Researcher: The binder covers a surface of strands and neighbouring loops on an NMCC_0638 family (lipo)protein from Sphingomonas.

Target: MIGTVLFGLLAQAAAVPAPSVPLVTDPRLPRMAALYEEVCLKAFPNDGAIDRAMTRKGVTPLTPEQVRVTMNDDPARGWSFDDDGKTVLVFLELPPYHACSVRWPAAAGTPDLAPYRAVADPYMATATGWITMPPTNMDRGDIHISAGGAQRMVPSGGSEALYIIDQTITDPARRAAGETGIDRRLVHQLKEG

Starting minibinder, 63 residues: MKLSKEEIKEVEEQAQYYLMMINLLEYLHKNMGFFKDDPEEYEKKKKKMEEKYEEAKKILEEQ

The two are predicted to dock like this:
Amino acid sequence: MIGTVLFGLLAQAAAVPAPSVPLVTDPRLPRMAALYEEVCLKAFPNDGAIDRAMTRKGVTPLTPEQVRVTMNDDPARGWSFDDDGKTVLVFLELPPYHACSVRWPAAAGTPDLAPYRAVADPYMATATGWITMPPTNMDRGDIHISAGGAQRMVPSGGSEALYIIDQTITDPARRAAGETGIDRRLVHQLKEG
Amino acid sequence: MKLSKEEIKEVEEQAQYYLMMINLLEYLHKNMGFFKDDPEEYEKKKKKMEEKYEEAKKILEEQ
């Protein structure tokens, strides 16, 4: 359910109820947030700065076929590197949906996003007009999407968004076959008007 | 009709909300294949949000 209907009621209430579900720590999130800050907040949208950052990290670009398959034919460049034996993917998506993202497998549960906010909040503080996205949940087919983040209008007439997006597989047979984790991604998108 | 300053701010936030949801839906569609199996439903959902965005913008233009 998209939770936007209840947002206005909470704005008028004297008290906000405490969360009823414990938050889960994603132990990789601090390192993934640091990577996101370096590549997607500080270097992006400068292609040369991204290339230099990837060269410094010693990562190998994904092949064009690997990018095509992973990005559903969305034009992009990508890199893969190892984080303690686990794969991290970074994508630079080409206009008109110019975006930079960091993706990794995460454990199930509602994550504690403090490490994400530690990089996202200072970034957003450098400009005005950011509006927080209410928690958004959508189902389609055998996929569940949980998303949050923020967006602002930029002076040139487009928009700038920061997303955190969790994708899970809901199909029981696919889950029994081992597709049980979260595909977590941090996104920085610039959209021209 | 003349809205208060608070009401204008609420309509501005509503417009920004729908634009944000349109942009998220477009990202999910292009990047992650969301609704690629049903382009008609994609366009229907997107159009609903676009209509809400335009309604809010029209109200603001009348102020």

Modeller: The binder lays its first helix and the following loop across that surface. All structures and binding outcomes here come from computation, not measurement. Each trial edits the template, the best binder so far.

Researcher: What does E26D+K30M do? Both original residues lie against target Tyr97, and Glu26 forms a salt bridge with target Lys191.

Modeller: Predicted binding is essentially unchanged, so the template stays. Asp26 keeps the salt bridge and Met30 keeps the Tyr97 contact, which probably suffices.

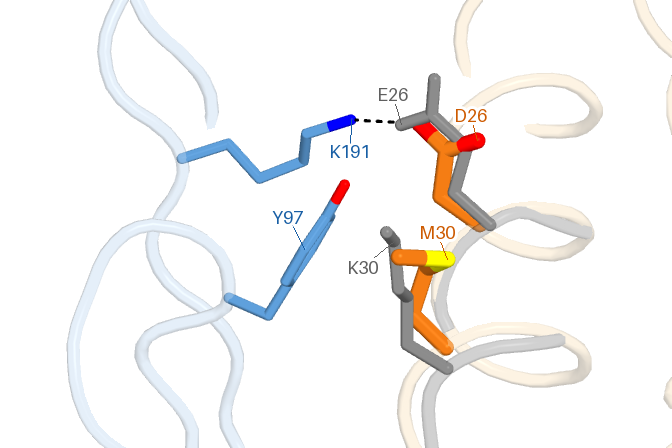
E26D+K30M beside target Tyr97 and Lys191, with old side chains gray, new ones orange and target residues blue. Dashes in these pictures mark polar contacts in a single prediction; some don't hold up in repeat predictions, and the text doesn't count them.

Researcher: And E13A+Y27W? Glu13 grazes target Ile131, while Tyr27 hydrogen-bonds to target Glu93 and rests on Tyr163, Ile165 and Val187.

Modeller: The pair is predicted to be severely damaging and is dropped. No reliable bound arrangement emerges. Tryptophan may be too bulky there, but neither edit is isolated.

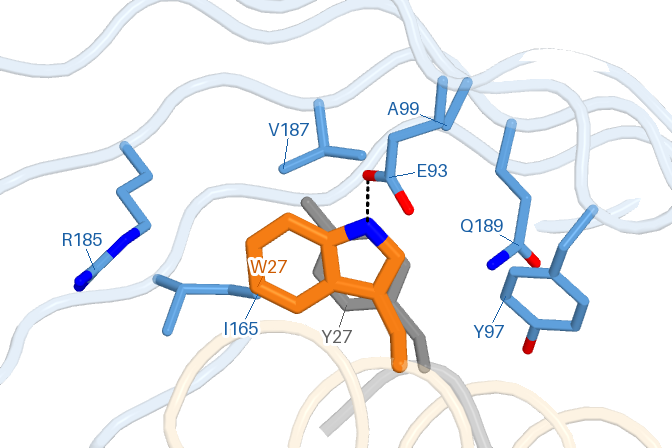
Y27W among target Glu93, Ile165 and Val187.

Researcher: What about E13K+G33A? Glu13 only brushes target Ile131, and Gly33, in the binder's loop, brushes target Asn72.

Modeller: Predicted binding hardly moves, and the template stands. Neither new residue holds a lasting contact, so little seems gained or lost.

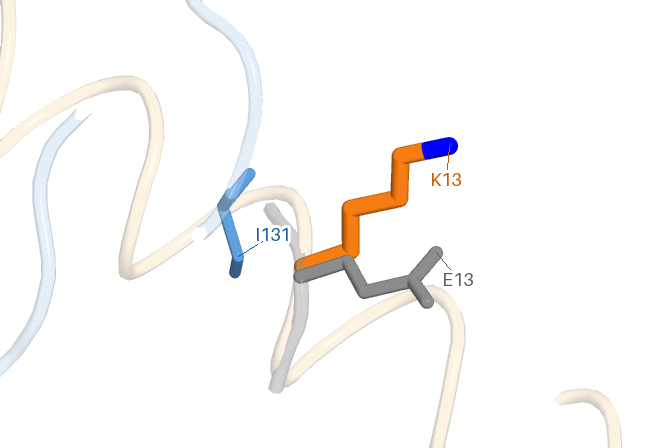
E13K near target Ile131.

Researcher: How does N31A fare? Asn31 hydrogen-bonds to target Glu93 and Arg185, and through its backbone to Asn72.

Modeller: Computed binding goes up, making this the template. Ala31 only skims those residues, so the contacts don't explain the gain. Alanine's preference for helices may help.

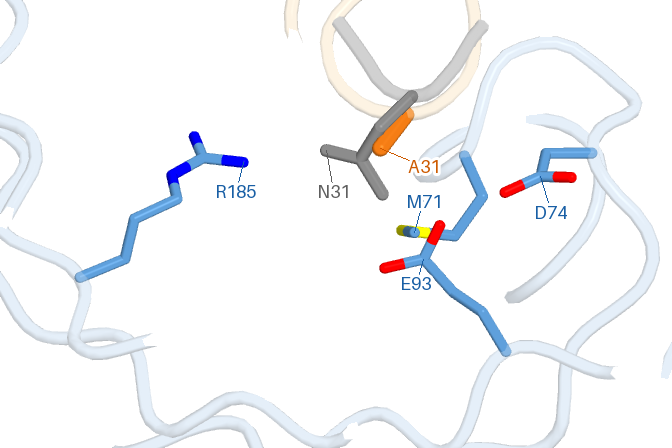
N31A facing target Met71, Asp74, Glu93 and Arg185.

Researcher: What happens with E13Y+M20Y? Glu13 has no stable partner in this template, and Met20 lies on target Ile131, Thr132, Met133 and Gln151.

Modeller: The pair is predicted to boost binding and is carried forward. Tyr13 meets target Leu10 and Ile131. Tyr20 sits against target Met133, Gln151 and Tyr163 and hydrogen-bonds to the Gly149 backbone. The rings plausibly cover greasy surface while a hydroxyl adds a polar anchor, though their shares are unknown.

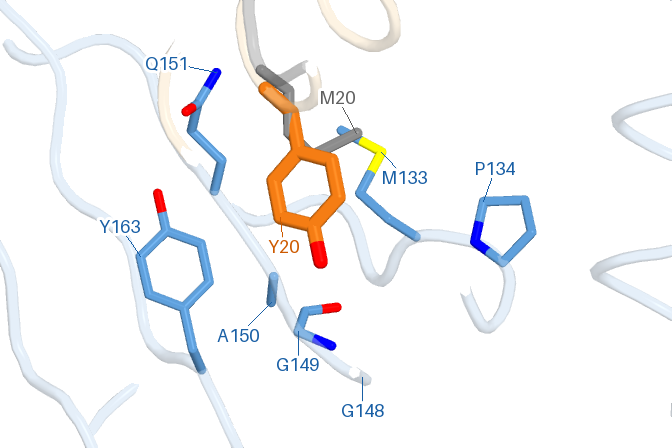
M20Y beside target Met133, Gly149, Gln151 and Tyr163.

Researcher: And Y27K? Tyr27 hydrogen-bonds to target Glu93 and contacts Ile165 and Val187.

Modeller: It is predicted to be tolerated, without replacing the template. Lys27 forms a salt bridge with target Glu93 and a hydrogen bond with Gln189, perhaps offsetting the lost ring packing.

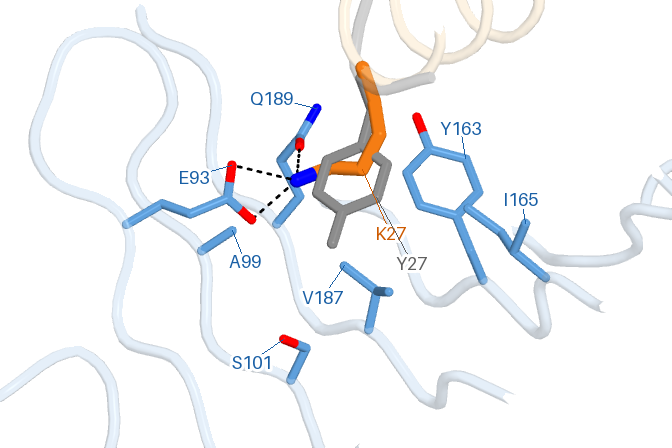
Y27K near target Glu93, Ile165, Val187 and Gln189.

Researcher: What of Q16N+K45L? Gln16 rests on target Ile131 and Met153, while Lys45, in the binder's second helix, has no regular partner.

Modeller: Predicted binding is about the same, so neither is kept. Asn16 adds hydrogen bonds to target Gln151, and Leu45 grazes target Met138. Extra contacts need not bring a gain.

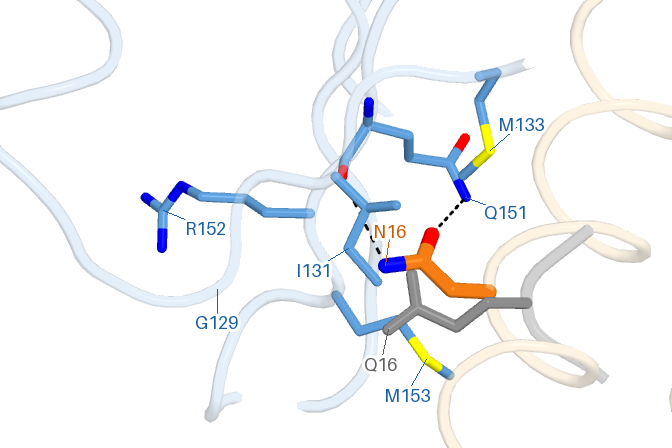
Q16N beside target Ile131, Gln151 and Met153.

Researcher: How about Y13F+L24N? Tyr13 touches target Leu10 and Ile131. Leu24 nestles against target Thr136, Ala147 and Tyr163.

Modeller: Computed binding goes down sharply, and the pair is discarded. Phe13 contacts target Ile131 and Met133, while Asn24 retains only Tyr163. A polar amide probably suits this largely nonpolar spot poorly, though this trial cannot separate the edits.

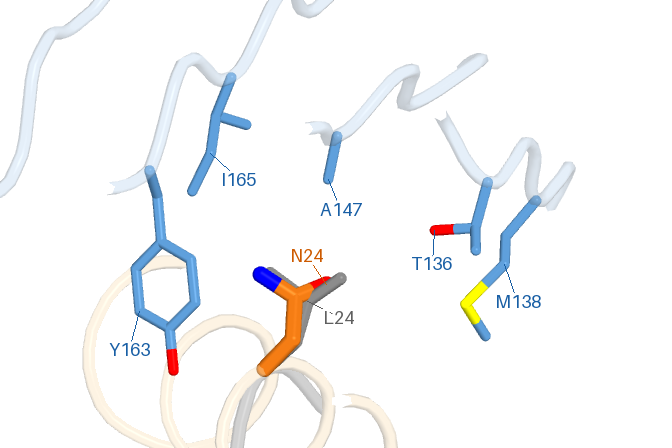
L24N among target Thr136, Ala147 and Tyr163.

Researcher: What does Q16Y+I59V do? Gln16 lies on target Ile131 and Met153, and Ile59, in the second helix, on target Ile2.

Modeller: Predicted binding is reduced, so the template holds. Tyr16 keeps both partners, but Val59 loses Ile2, and binder Tyr27 loses its hydrogen bond to target Glu93. Either edit could be responsible.

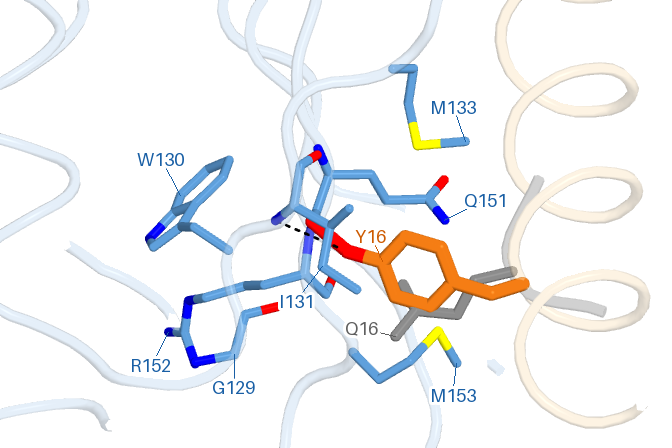
Q16Y beside target Ile131, Gln151 and Met153.

Researcher: And Y13F alone? Tyr13 contacts target Leu10 and Ile131.

Modeller: Predicted binding is effectively unchanged, and tyrosine stays. Phe13 meets target Leu6, Ile131 and Met133, so the hydroxyl looks dispensable. That points to L24N as the cause of the earlier pair's large drop.

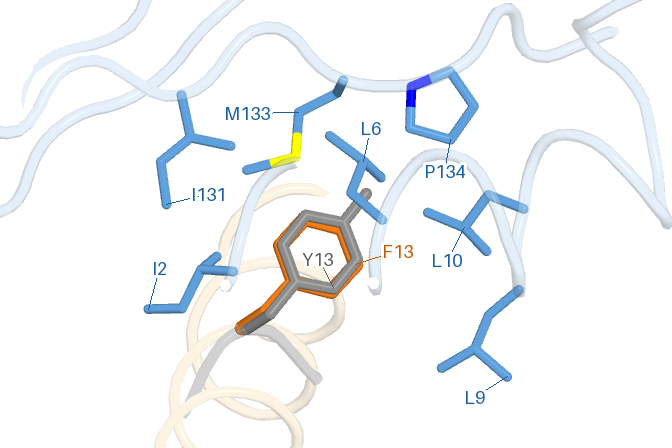
Y13F near target Leu6, Leu10, Ile131 and Met133.

Researcher: What about L28P+K30M? Leu28 sits on target Met138, Ile145 and Ile165, and Lys30 on target Asp74 and Tyr97.

Modeller: This design is far inferior by the score and is set aside. Met30 keeps both partners, whereas Pro28 scarcely reaches Met138. Since K30M appeared in a tolerated pair, proline is the likelier cause: it gives up hydrophobic packing and tends to disrupt helices.

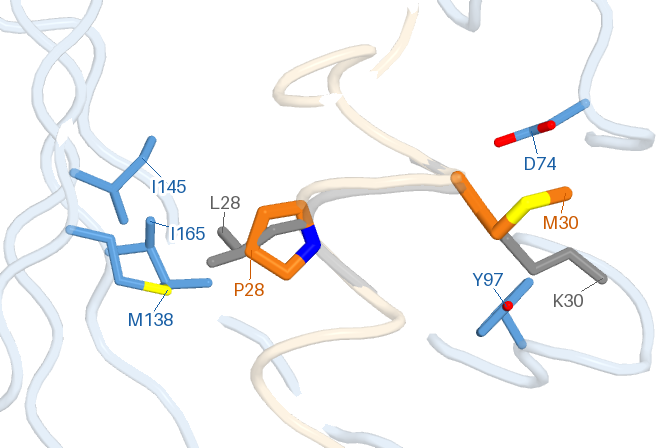
L28P+K30M facing target Asp74, Tyr97, Met138, Ile145 and Ile165.

Researcher: How does V11M fare? Val11 contacts target Leu6.

Modeller: The edit is predicted to be tolerated, leaving the template as it is. Met11 only brushes Leu6, suggesting that this contact matters little.

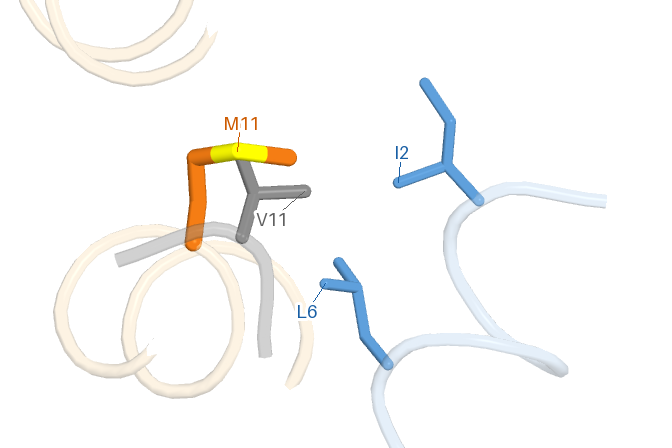
V11M near target Ile2 and Leu6.

Researcher: And Y20H? Tyr20 lies against target Met133, Gly149, Gln151 and Tyr163, hydrogen-bonding to the Gly149 backbone.

Modeller: It is predicted to diminish binding, so tyrosine remains. His20 retains Met133 and Tyr163 but loses Gly149 and Gln151. The smaller ring probably cannot span the site.

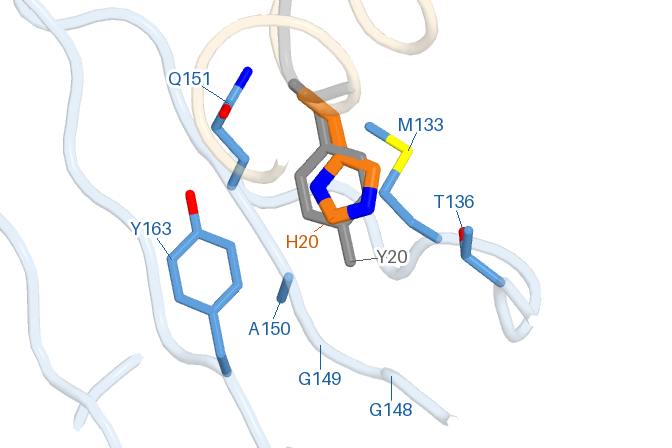
Y20H beside target Met133, Gly149, Gln151 and Tyr163.

Researcher: What happens with Q14L+K30R? Gln14 touches target Leu6, and Lys30 rests on target Asp74 and Tyr97.

Modeller: Predicted binding is improved, and this becomes the template. Leu14 has no consistent partner. Arg30 keeps both contacts, adding a salt bridge to target Glu93 and a hydrogen bond to Gln189, while binder Tyr27 loses its bond to Glu93. Arginine's broad charged tip could explain the gain, but Leu14 may contribute by favoring the helix.

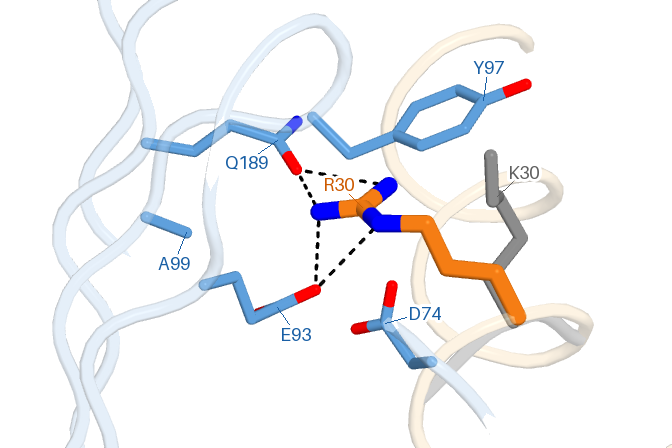
K30R among target Asp74, Glu93, Tyr97 and Gln189.

Researcher: What of E10K+L19N? Glu10 has no settled contact, and Leu19 lies on target Met153.

Modeller: Computed binding stays roughly level, so neither is adopted. Lys10 reaches target Leu10, and Asn19 keeps Met153 while hydrogen-bonding to target Gln151. That nearby polar partner may make the amide acceptable.

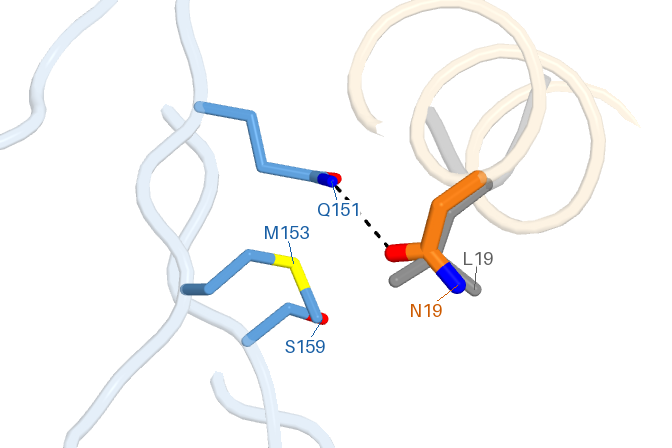
L19N beside target Gln151, Met153 and Ser159.

Researcher: Which design is best overall?

Modeller: The one carrying E13Y+Q14L+M20Y+K30R+N31A. It is far superior to the start by the score, with a confidently predicted interface.

Final sequence: MKLSKEEIKEVEYLAQYYLYMINLLEYLHRAMGFFKDDPEEYEKKKKKMEEKYEEAKKILEEQ

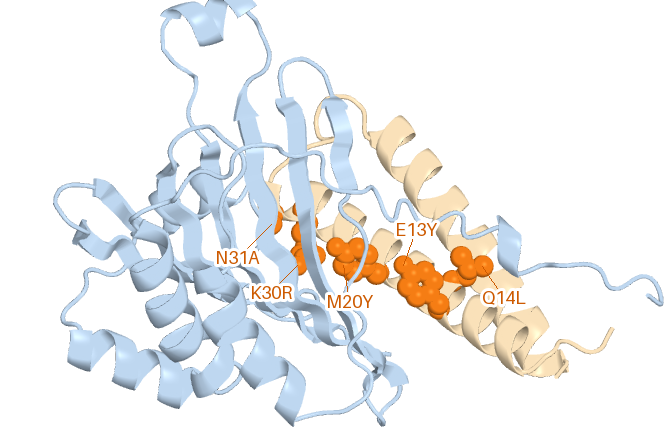
The final complex, with the target pale blue, the binder pale orange and side chains differing from the start as orange spheres.

Researcher: What does this target want from a binder?

Modeller: The predictions favor a helix with a hydrophobic face: binder Leu24 against target Ala147 and Tyr163, and Leu28 against target Met138, Ile145 and Ile165. They favor tyrosine at binder position 20, reaching the target's Gly149 backbone, and alanine over asparagine at 31. The best design also has an aromatic ring at 13, on target Ile131, and Arg30 paired with target Glu93, though each arrived alongside another edit.

Binder position 26 accepts either acid opposite target Lys191, and 27 accepts tyrosine or lysine. Binder Asn23 hydrogen-bonds to target Gln151, Ser159 and Lys191, while Phe34, Phe35, Asp37 and Asp38 gather around target Arg140, but these positions remain untested.

The predictions argue against histidine at binder position 20 and asparagine at 24 and, from paired edits only, proline at 28 and tryptophan at 27.